Scientist: We have a 69-residue minibinder designed against Immunity protein 42 from Xenorhabdus.

The target is: MMENHKKYTMKQANDILYSILGGDISVLEHIDFPQDGRYKLLGKIDDWESLDDHEILNKIFFKQYIHNDIYIITDLSYSKDEVYFIKKENINIFIDCYRKLNSQCFFNGATFFISPSDQTLLEFNDDGYVFLHKLPILLDDKGRELMLKYKGIIY

The starting design is: SNLSPEERIEKEFKSMQLINDAKYAIHRYMDGDKEALKEIISLLKGMDEEDRITVAKIAIRILRRMRMA

Folding the sequences together gives this model.
């Protein structure tokens, strides 16, 4: 049985997550977060492009901070209109499935793990920095402006 | 700057869309759809230098990561 994930469109996922996240999922990559104790830099993975996906997963502290089911936004989510939902236990199997489904590594750009029950967003960015965010997120001025633009276009 | 806040947001939104479209076209090209190269070139022509550099970095990442997959 290959039932290791559920797929949502960006709109479906945003309808589910908007109130919990505190913003639109499509602006996550474009916002700066204030230094107010709601986020924490966990580390940086140097030369992450040379590492296997499972090595990266271990280095982002996934098991330490993710205890419940998650929504996953990958570098392809915007272009493919796909957000994944998994039980946290399925993460390693899902990474392998993702590589087959998309013909690319799972960690191939900015990656967000959103756990509503943990009130947590774990972020891996393009430069290899790992951030832990408390939900709801706090948007900077640019993020709020982008969110209004998305609402004006989508709604 | 010369741009109103609304004009700046629109420009950033368009830049984001073009970069994402280019990223997806690069993936299709690497998967064997050689006609995607025409789309990549067309998208690059519509970008400023900063966005073209961003796409080039993305292409290099995709190539490096293919060796890992």
């Amino acid at each position: 049985m290959m039932e290791n994930h559920k797929k949502y469109t960006m709109k479906q996922a945003n309808d589910i997550l908007y109130s919990i996240l505190g913003g639109d999922i499509s602006v996550l990559e474009h916002i700066d977060f204030p230094q107010d104790g709601r986020y924490k830099l966990l580390g940086k993975i140097d030369d992450w492009e040379s590492l296997d996906d499972h090595e990266i997963l271990n280095k982002i502290f996934f098991k330490q901070y993710i205890h419940n089911d998650i929504y996953i936004i990958t570098d392809l989510s915007y272009s493919k209109d796909e957000v994944y939902f998994i039980k946290k236990e399925n993460i390693n199997i899902f990474i392998d499935c993702y590589r087959k489904l998309n013909s690319q590594c799972f960690f191939n750009g900015a990656t967000f793990f959103i756990s509503p029950s943990d009130q947590t967003l774990l972020e891996f960015n393009d430069d290899g920095y790992v951030f832990l965010h408390k939900l709801p997120i706090l948007l900077d001025d640019k993020g709020r402006e982008l969110m209004l633009k998305y609402k004006g276009i989508i709604y | 700057s010369n741009l109103s806040p609304e004009e700046r947001i629109e420009k950033e939104f368009k830049s984001m869309q073009l970069i994402n479209d280019a990223k997806y076209a690069i993936h299709r090209y690497m998967d064997g759809d050689k006609e995607a190269l025409k789309e990549i070139i067309s998208l690059l022509k519509g970008m400023d230098e900063e966005d073209r550099i961003t796409v080039a970095k993305i292409a290099i990442r995709i190539l490096r990561r293919m060796r890992m997959a």

How does it sit?

Colleague: Helix 1 of the binder runs from the target's Lys142 and Tyr150 past His30 to Tyr78 and Lys80. Helix 3 meets the target around Trp48, Asp53 and Asn108. These structures, and every gain or loss in binding we discuss, are computed and have no experimental confirmation.

Scientist: What does Gln17→Ile do in helix 1?

Colleague: It gives a better predicted binder, which becomes the parent, the design that further edits build on. Neither side chain touches the target steadily here, so the benefit may be indirect. Along the same helix, Ile9 gains contact with target Tyr150 and Phe13 with target Ile154.

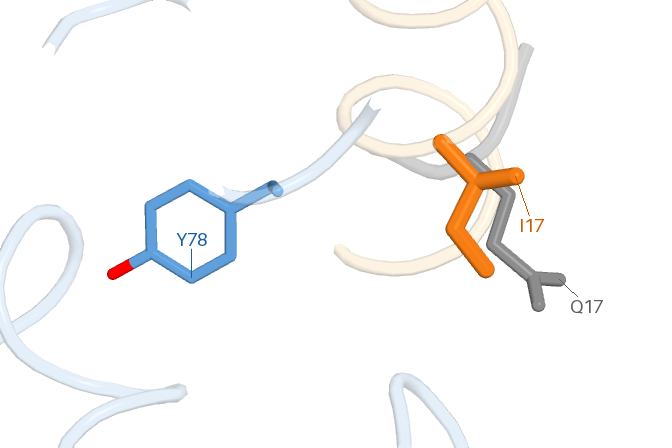
Gln17→Ile near target Tyr78, with the old side chain gray, the new one orange and the target's residues blue. Throughout, dashed lines are the polar contacts of just the one model drawn; a bond that most other predictions lack is treated as absent in the text.

Scientist: And Glu49→Lys, in the binder's helix 3?

Colleague: Predicted affinity is about the same, so the parent stays. Neither residue has a lasting contact with the target, which probably explains why reversing the charge is tolerated.

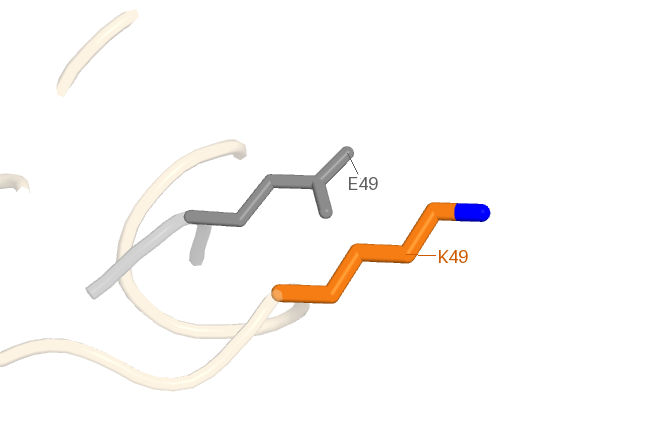
The binder's Glu49→Lys edit, with no target residue near enough to draw.

Scientist: What about Lys23→Glu in helix 1 with Arg65→Met in helix 3?

Colleague: That variant ranks far lower and cannot be placed reliably on the target. In the parent, Lys23 forms a salt bridge with target Asp75. Arg65 forms one with target Asp53 and hydrogen-bonds to the target backbone at Trp48, Glu49, Leu51 and Phe107. Glutamate would face another acid, and methionine cannot supply arginine's polar bonds, so either edit could be responsible.

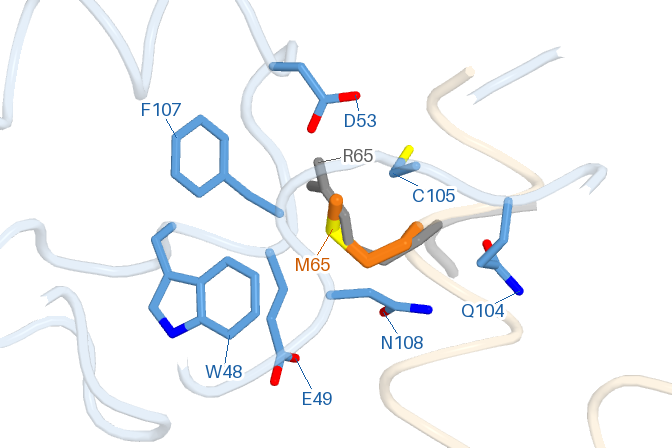
Arg65→Met laid onto the parent's pose, near target Trp48, Asp53 and Phe107.

Scientist: Suppose Phe13→Trp in helix 1 comes with Arg65→Glu.

Colleague: The calculation strongly disfavors the pair and finds no convincing bound arrangement. Phe13 rests against target Tyr150, Ile153 and Ile154, where a larger ring may or may not fit. Glu65 would bring a negative charge toward target Asp53, a plausible problem, though this variant doesn't separate the edits.

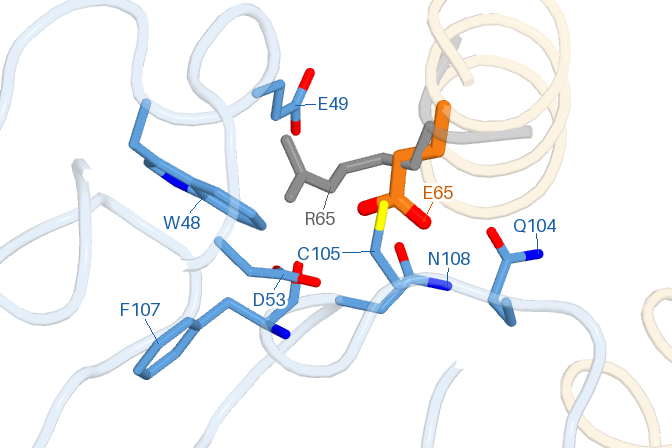
Arg65→Glu overlaid on the parent's pose, beside target Glu49, Asp53 and Asn108.

Scientist: How does Arg65→Asn fare alone?

Colleague: It is expected to be a much weaker binder, again with no dependable placement. Asparagine can donate hydrogen bonds, but it is short and neutral. It probably cannot span the backbone groups that arginine reaches, and it cannot form the salt bridge with target Asp53.

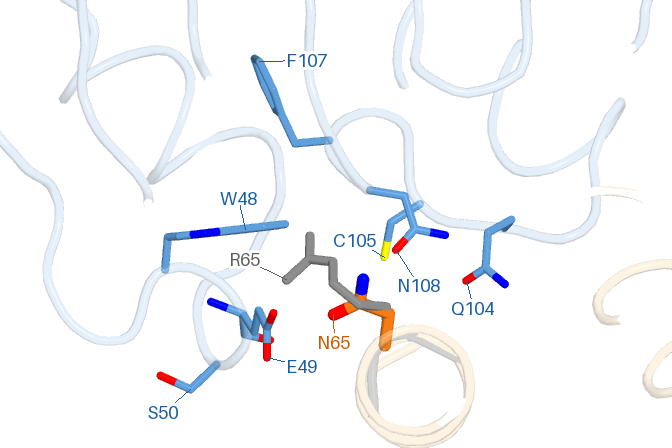
Arg65→Asn on the parent's pose, with target Trp48, Cys105 and Phe107.

Scientist: What happens with Ile9→Tyr and Asp21→Arg, both in helix 1?

Colleague: Predicted affinity is much higher, and both edits pass into the new parent. Ile9 lay against target Leu146 and Tyr150. Now the binder shifts, and Tyr9 sits among target Phe33, Lys142 and Leu146. Position 21 goes from grazing target Ser79 to grazing Ile154, while the binder's Glu10 gains a hydrogen bond to target Tyr150. The aromatic ring may fill its site better, but neither edit can take the credit alone.

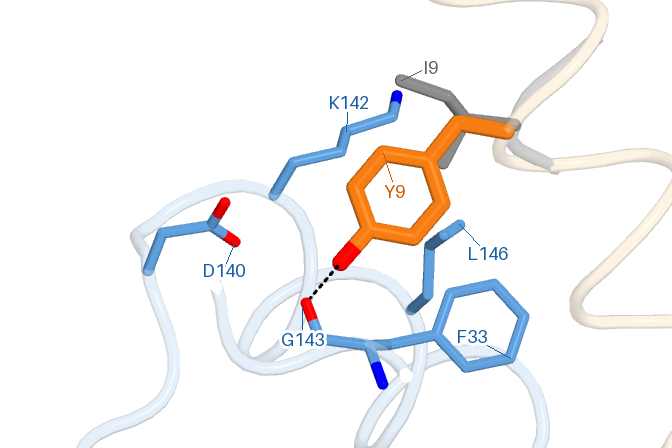
Ile9→Tyr with the old binder laid onto the new pose, among target Phe33, Lys142 and Leu146.

Scientist: And Glu6→Asp, near the start of that helix?

Colleague: This ranks higher and becomes the parent. Both acids lie against target Lys142, so that contact doesn't explain the gain. Farther along, the binder's Arg21 now touches target Ile153 and hydrogen-bonds to its backbone, which may contribute, although its Arg61 loses a bond to the backbone of target Asn108.

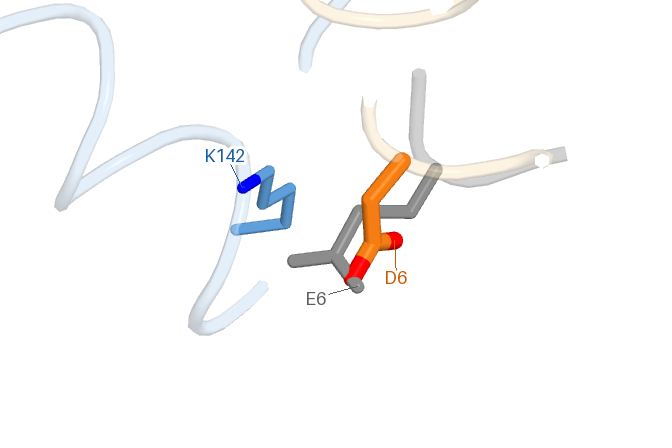
Glu6→Asp beside target Lys142.

Scientist: What does Met68→Ile do at the end of helix 3?

Colleague: The ranking hardly moves, and methionine stays. Met68 touches target Ser50 and has a backbone hydrogen bond with target Arg99, whereas isoleucine leans on target Cys105. The exchange appears roughly even.

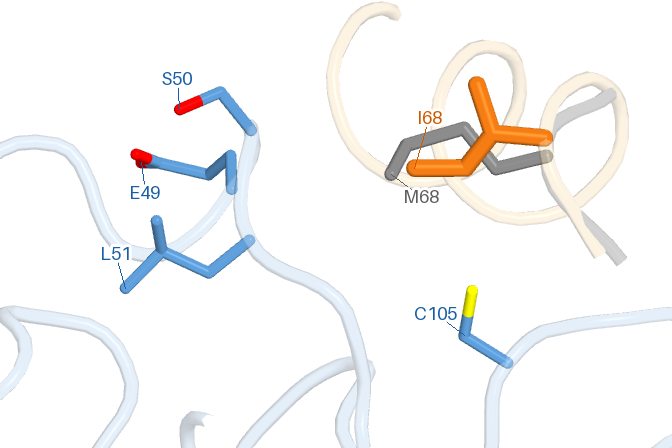
Met68→Ile near target Ser50, Leu51 and Cys105.

Scientist: How about Arg65→Gln?

Colleague: It is a far poorer predicted binder, with no well-defined position on the target. The parent's Arg65 nestles against target Trp48, Glu49, Cys105 and Asn108 while bonding to Asp53 and the nearby backbone. Glutamine reaches farther than asparagine, but a longer neutral amide apparently still cannot replace the charged guanidinium group.

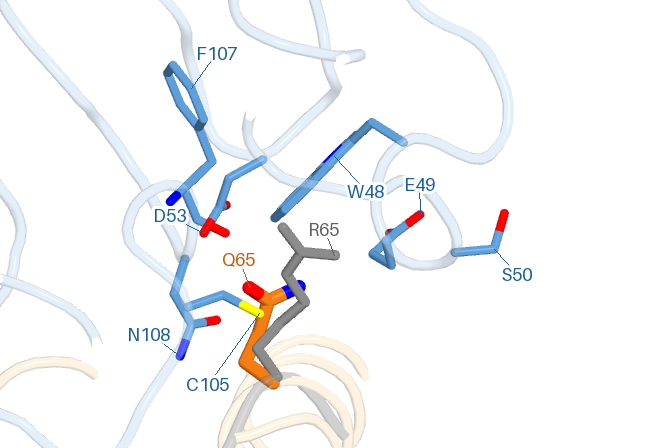
Arg65→Gln superimposed on the parent's pose, near target Trp48, Asp53 and Asn108.

Scientist: And Asn20→Arg, midway along helix 1?

Colleague: Predicted affinity is essentially unchanged, so the edit isn't kept. Asparagine only brushes target Glu29. Arginine lies against it, hydrogen-bonds to its backbone and forms a salt bridge with target Asp32. The cost of ordering a flexible side chain and stripping away its water may cancel those gains.

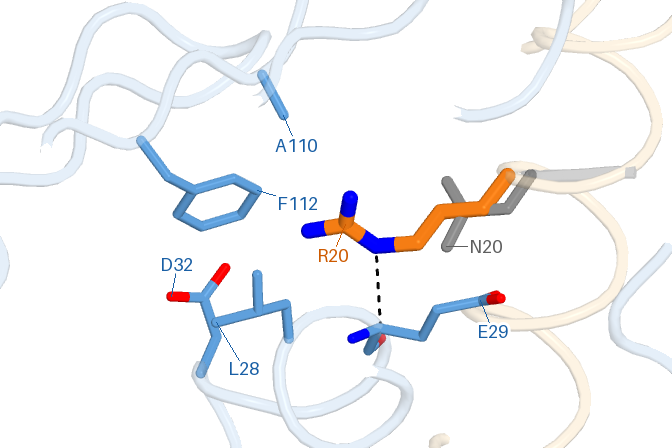
Asn20→Arg with target Leu28, Glu29 and Asp32.

Scientist: What about Met16→Arg, one turn away?

Colleague: It ranks level with the parent, which is retained. Methionine contacts target His30 and Phe33. Arginine keeps His30 but trades Phe33 for a salt bridge with target Asp32, seemingly an interaction of similar worth.

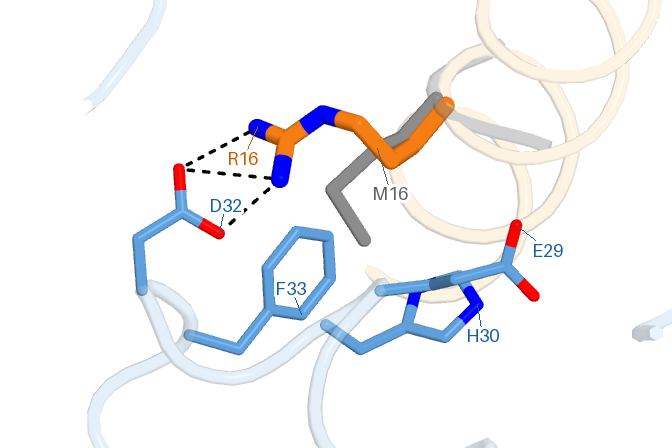
Met16→Arg beside target His30, Asp32 and Phe33.

Scientist: How does Arg21→Lys compare?

Colleague: The calculation has no real preference, and arginine stays. Arg21 lies along target Ile153, Ile154 and Tyr155. Lysine keeps only the contact with Ile153 and the hydrogen bond to its backbone, which suggests that arginine's wider coverage adds little.

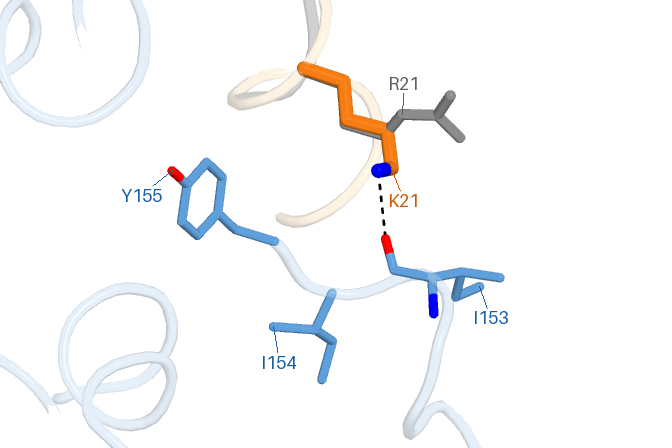
Arg21→Lys next to target Ile153, Ile154 and Tyr155.

Scientist: What follows from Glu10→Arg in helix 1?

Colleague: The variant is expected to be a weaker binder and is set aside. Glu10 has a salt bridge with target Lys149 and a hydrogen bond to Tyr150. Arginine loses both and brings positive charge close to target Lys142 and Lys149. It does pair with target Glu145, but that apparently fails to compensate.

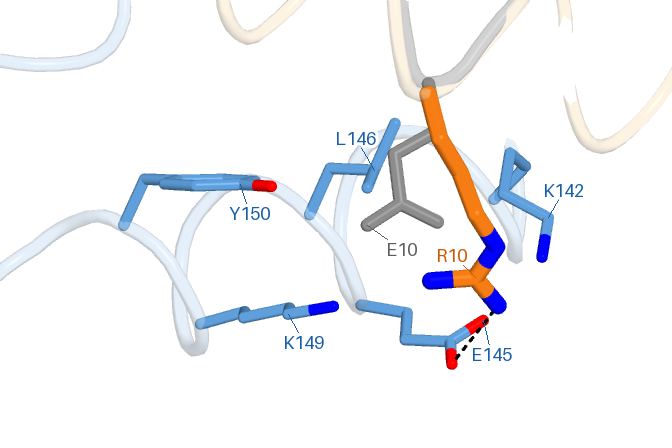
Glu10→Arg among target Lys142, Glu145, Lys149 and Tyr150.

Scientist: And Arg65→Ala?

Colleague: Predicted affinity is far lower, and no trustworthy complex emerges. A methyl group offers neither the salt bridge to target Asp53 nor side-chain hydrogen bonds. Since alanine suits helices and is unlikely to clash, the loss of arginine's interactions is the likeliest cause, as with the other replacements here.

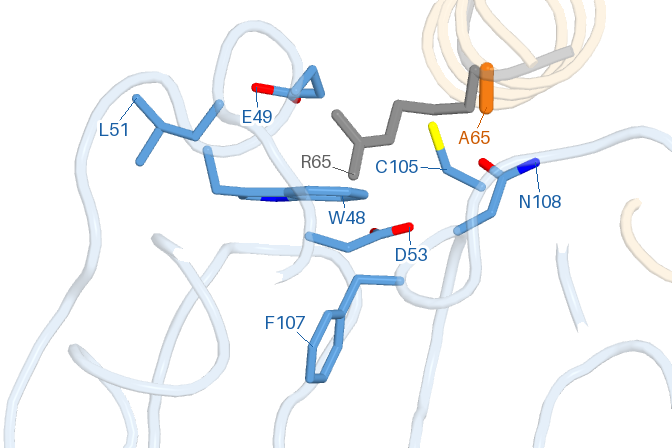
Arg65→Ala placed on the parent's pose, with target Trp48, Leu51, Asp53 and Phe107.

Scientist: What does Glu12→Asp do in helix 1?

Colleague: It is an equally good predicted binder, more or less, and the parent stands. Both side chains touch target Phe33, so the shorter one seems to reach well enough.

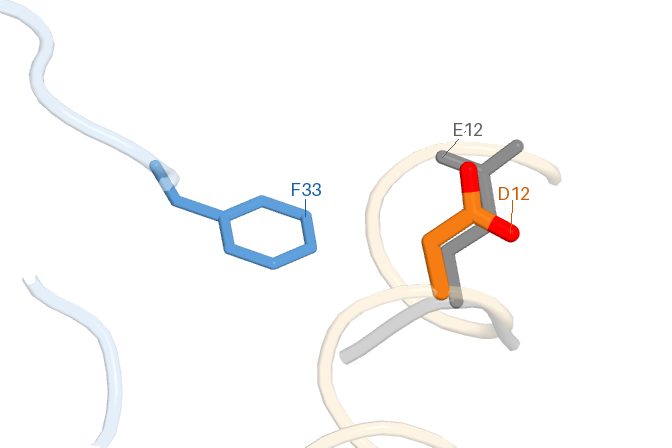
Glu12→Asp beside target Phe33.

Scientist: How about Arg61→Asn in helix 3?

Colleague: That is heavily disfavored by the calculation, leaving the binder's placement uncertain. Arg61 forms salt bridges with target Asp75 and Asp126, hydrogen-bonds to Asn108 and rests against Trp48 and Glu49. Asparagine presumably lacks the reach and charge to serve this acidic patch.

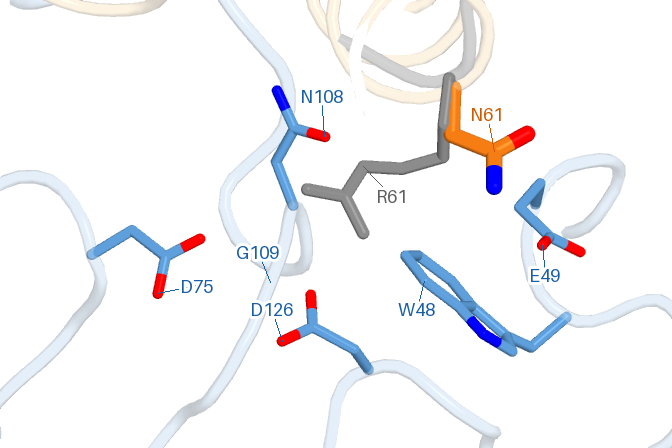
Arg61→Asn laid over the parent's pose, near target Trp48, Asp75, Asn108 and Asp126.

Scientist: And Asp31→Ser, toward the end of helix 1?

Colleague: It ranks about the same and isn't carried forward. The salt bridge with target Lys80 disappears, and serine makes no persistent contact. That ion pair may be worth little, or a new backbone hydrogen bond between the binder's Tyr24 and target Ser79 may offset it.

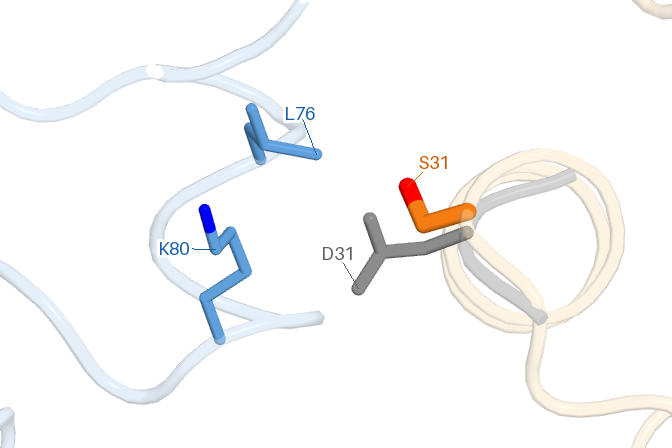
Asp31→Ser near target Leu76 and Lys80.

Scientist: What if Arg21→Lys is combined with Met66→Phe in helix 3?

Colleague: The result is a much poorer predicted binder. Lys21 still hydrogen-bonds to the backbone of target Ile153. Met66 sat against target Gln104, whereas phenylalanine only skims it and Ser103, and the binder's Tyr9 and Phe13 lose target Phe33. Since Arg21→Lys alone made little difference, suspicion falls on Met66→Phe or the combination. A rigid ring may fit less easily than flexible methionine.

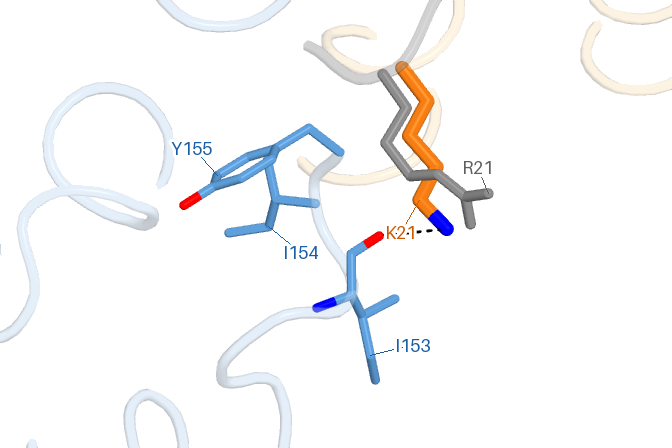
Arg21→Lys in the paired variant, with target Ile153, Ile154 and Tyr155.

Scientist: Which design comes out best overall?

Colleague: The one carrying Glu6→Asp, Ile9→Tyr, Gln17→Ile and Asp21→Arg. It is expected to be a much stronger binder than the start, and its interface is modelled with confidence.

Its sequence is: SNLSPDERYEKEFKSMILINRAKYAIHRYMDGDKEALKEIISLLKGMDEEDRITVAKIAIRILRRMRMA

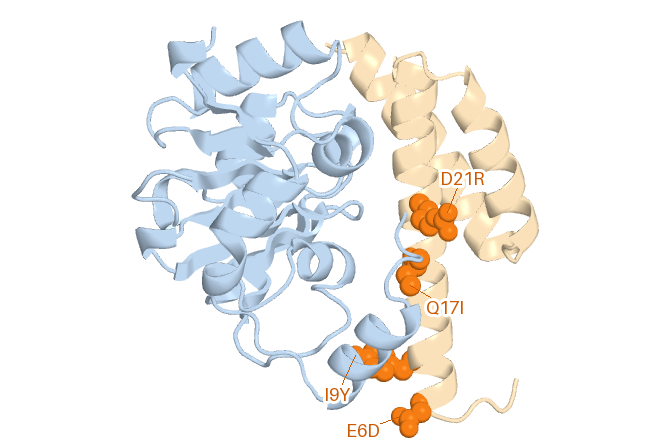
The whole final complex, with the target pale blue, the binder pale orange and side chains that differ from the start as orange spheres.

Scientist: So what does this target want from a binder?

Colleague: Above all, the predictions favor arginine at binder positions 61 and 65 in helix 3. Arg61 pairs with target Asp75 and Asp126, while Arg65 engages target Asp53 and the surrounding backbone. The binder's Lys23 also meets Asp75 and Asp126, though it is never edited alone.

On helix 1, they favor a largely hydrophobic face. Tyr9 and Phe13 cover target Phe33 and Leu146, and in the final complex Ile17 reaches target His30, Tyr150, Ile153 and Ile154. Around that face, they prefer aspartate at binder position 6 and glutamate at 10, near the target's lysines, and accept arginine or lysine at 21. The advantage of Tyr9 and Arg21 is seen only jointly.

Binder positions 12, 16, 20, 31, 49 and 68 tolerate the edits tried, and an added salt bridge doesn't necessarily raise predicted affinity. The predictions argue against replacing Arg61 or Arg65, against a positive charge at position 10 and, less certainly, against a bulky ring at 66.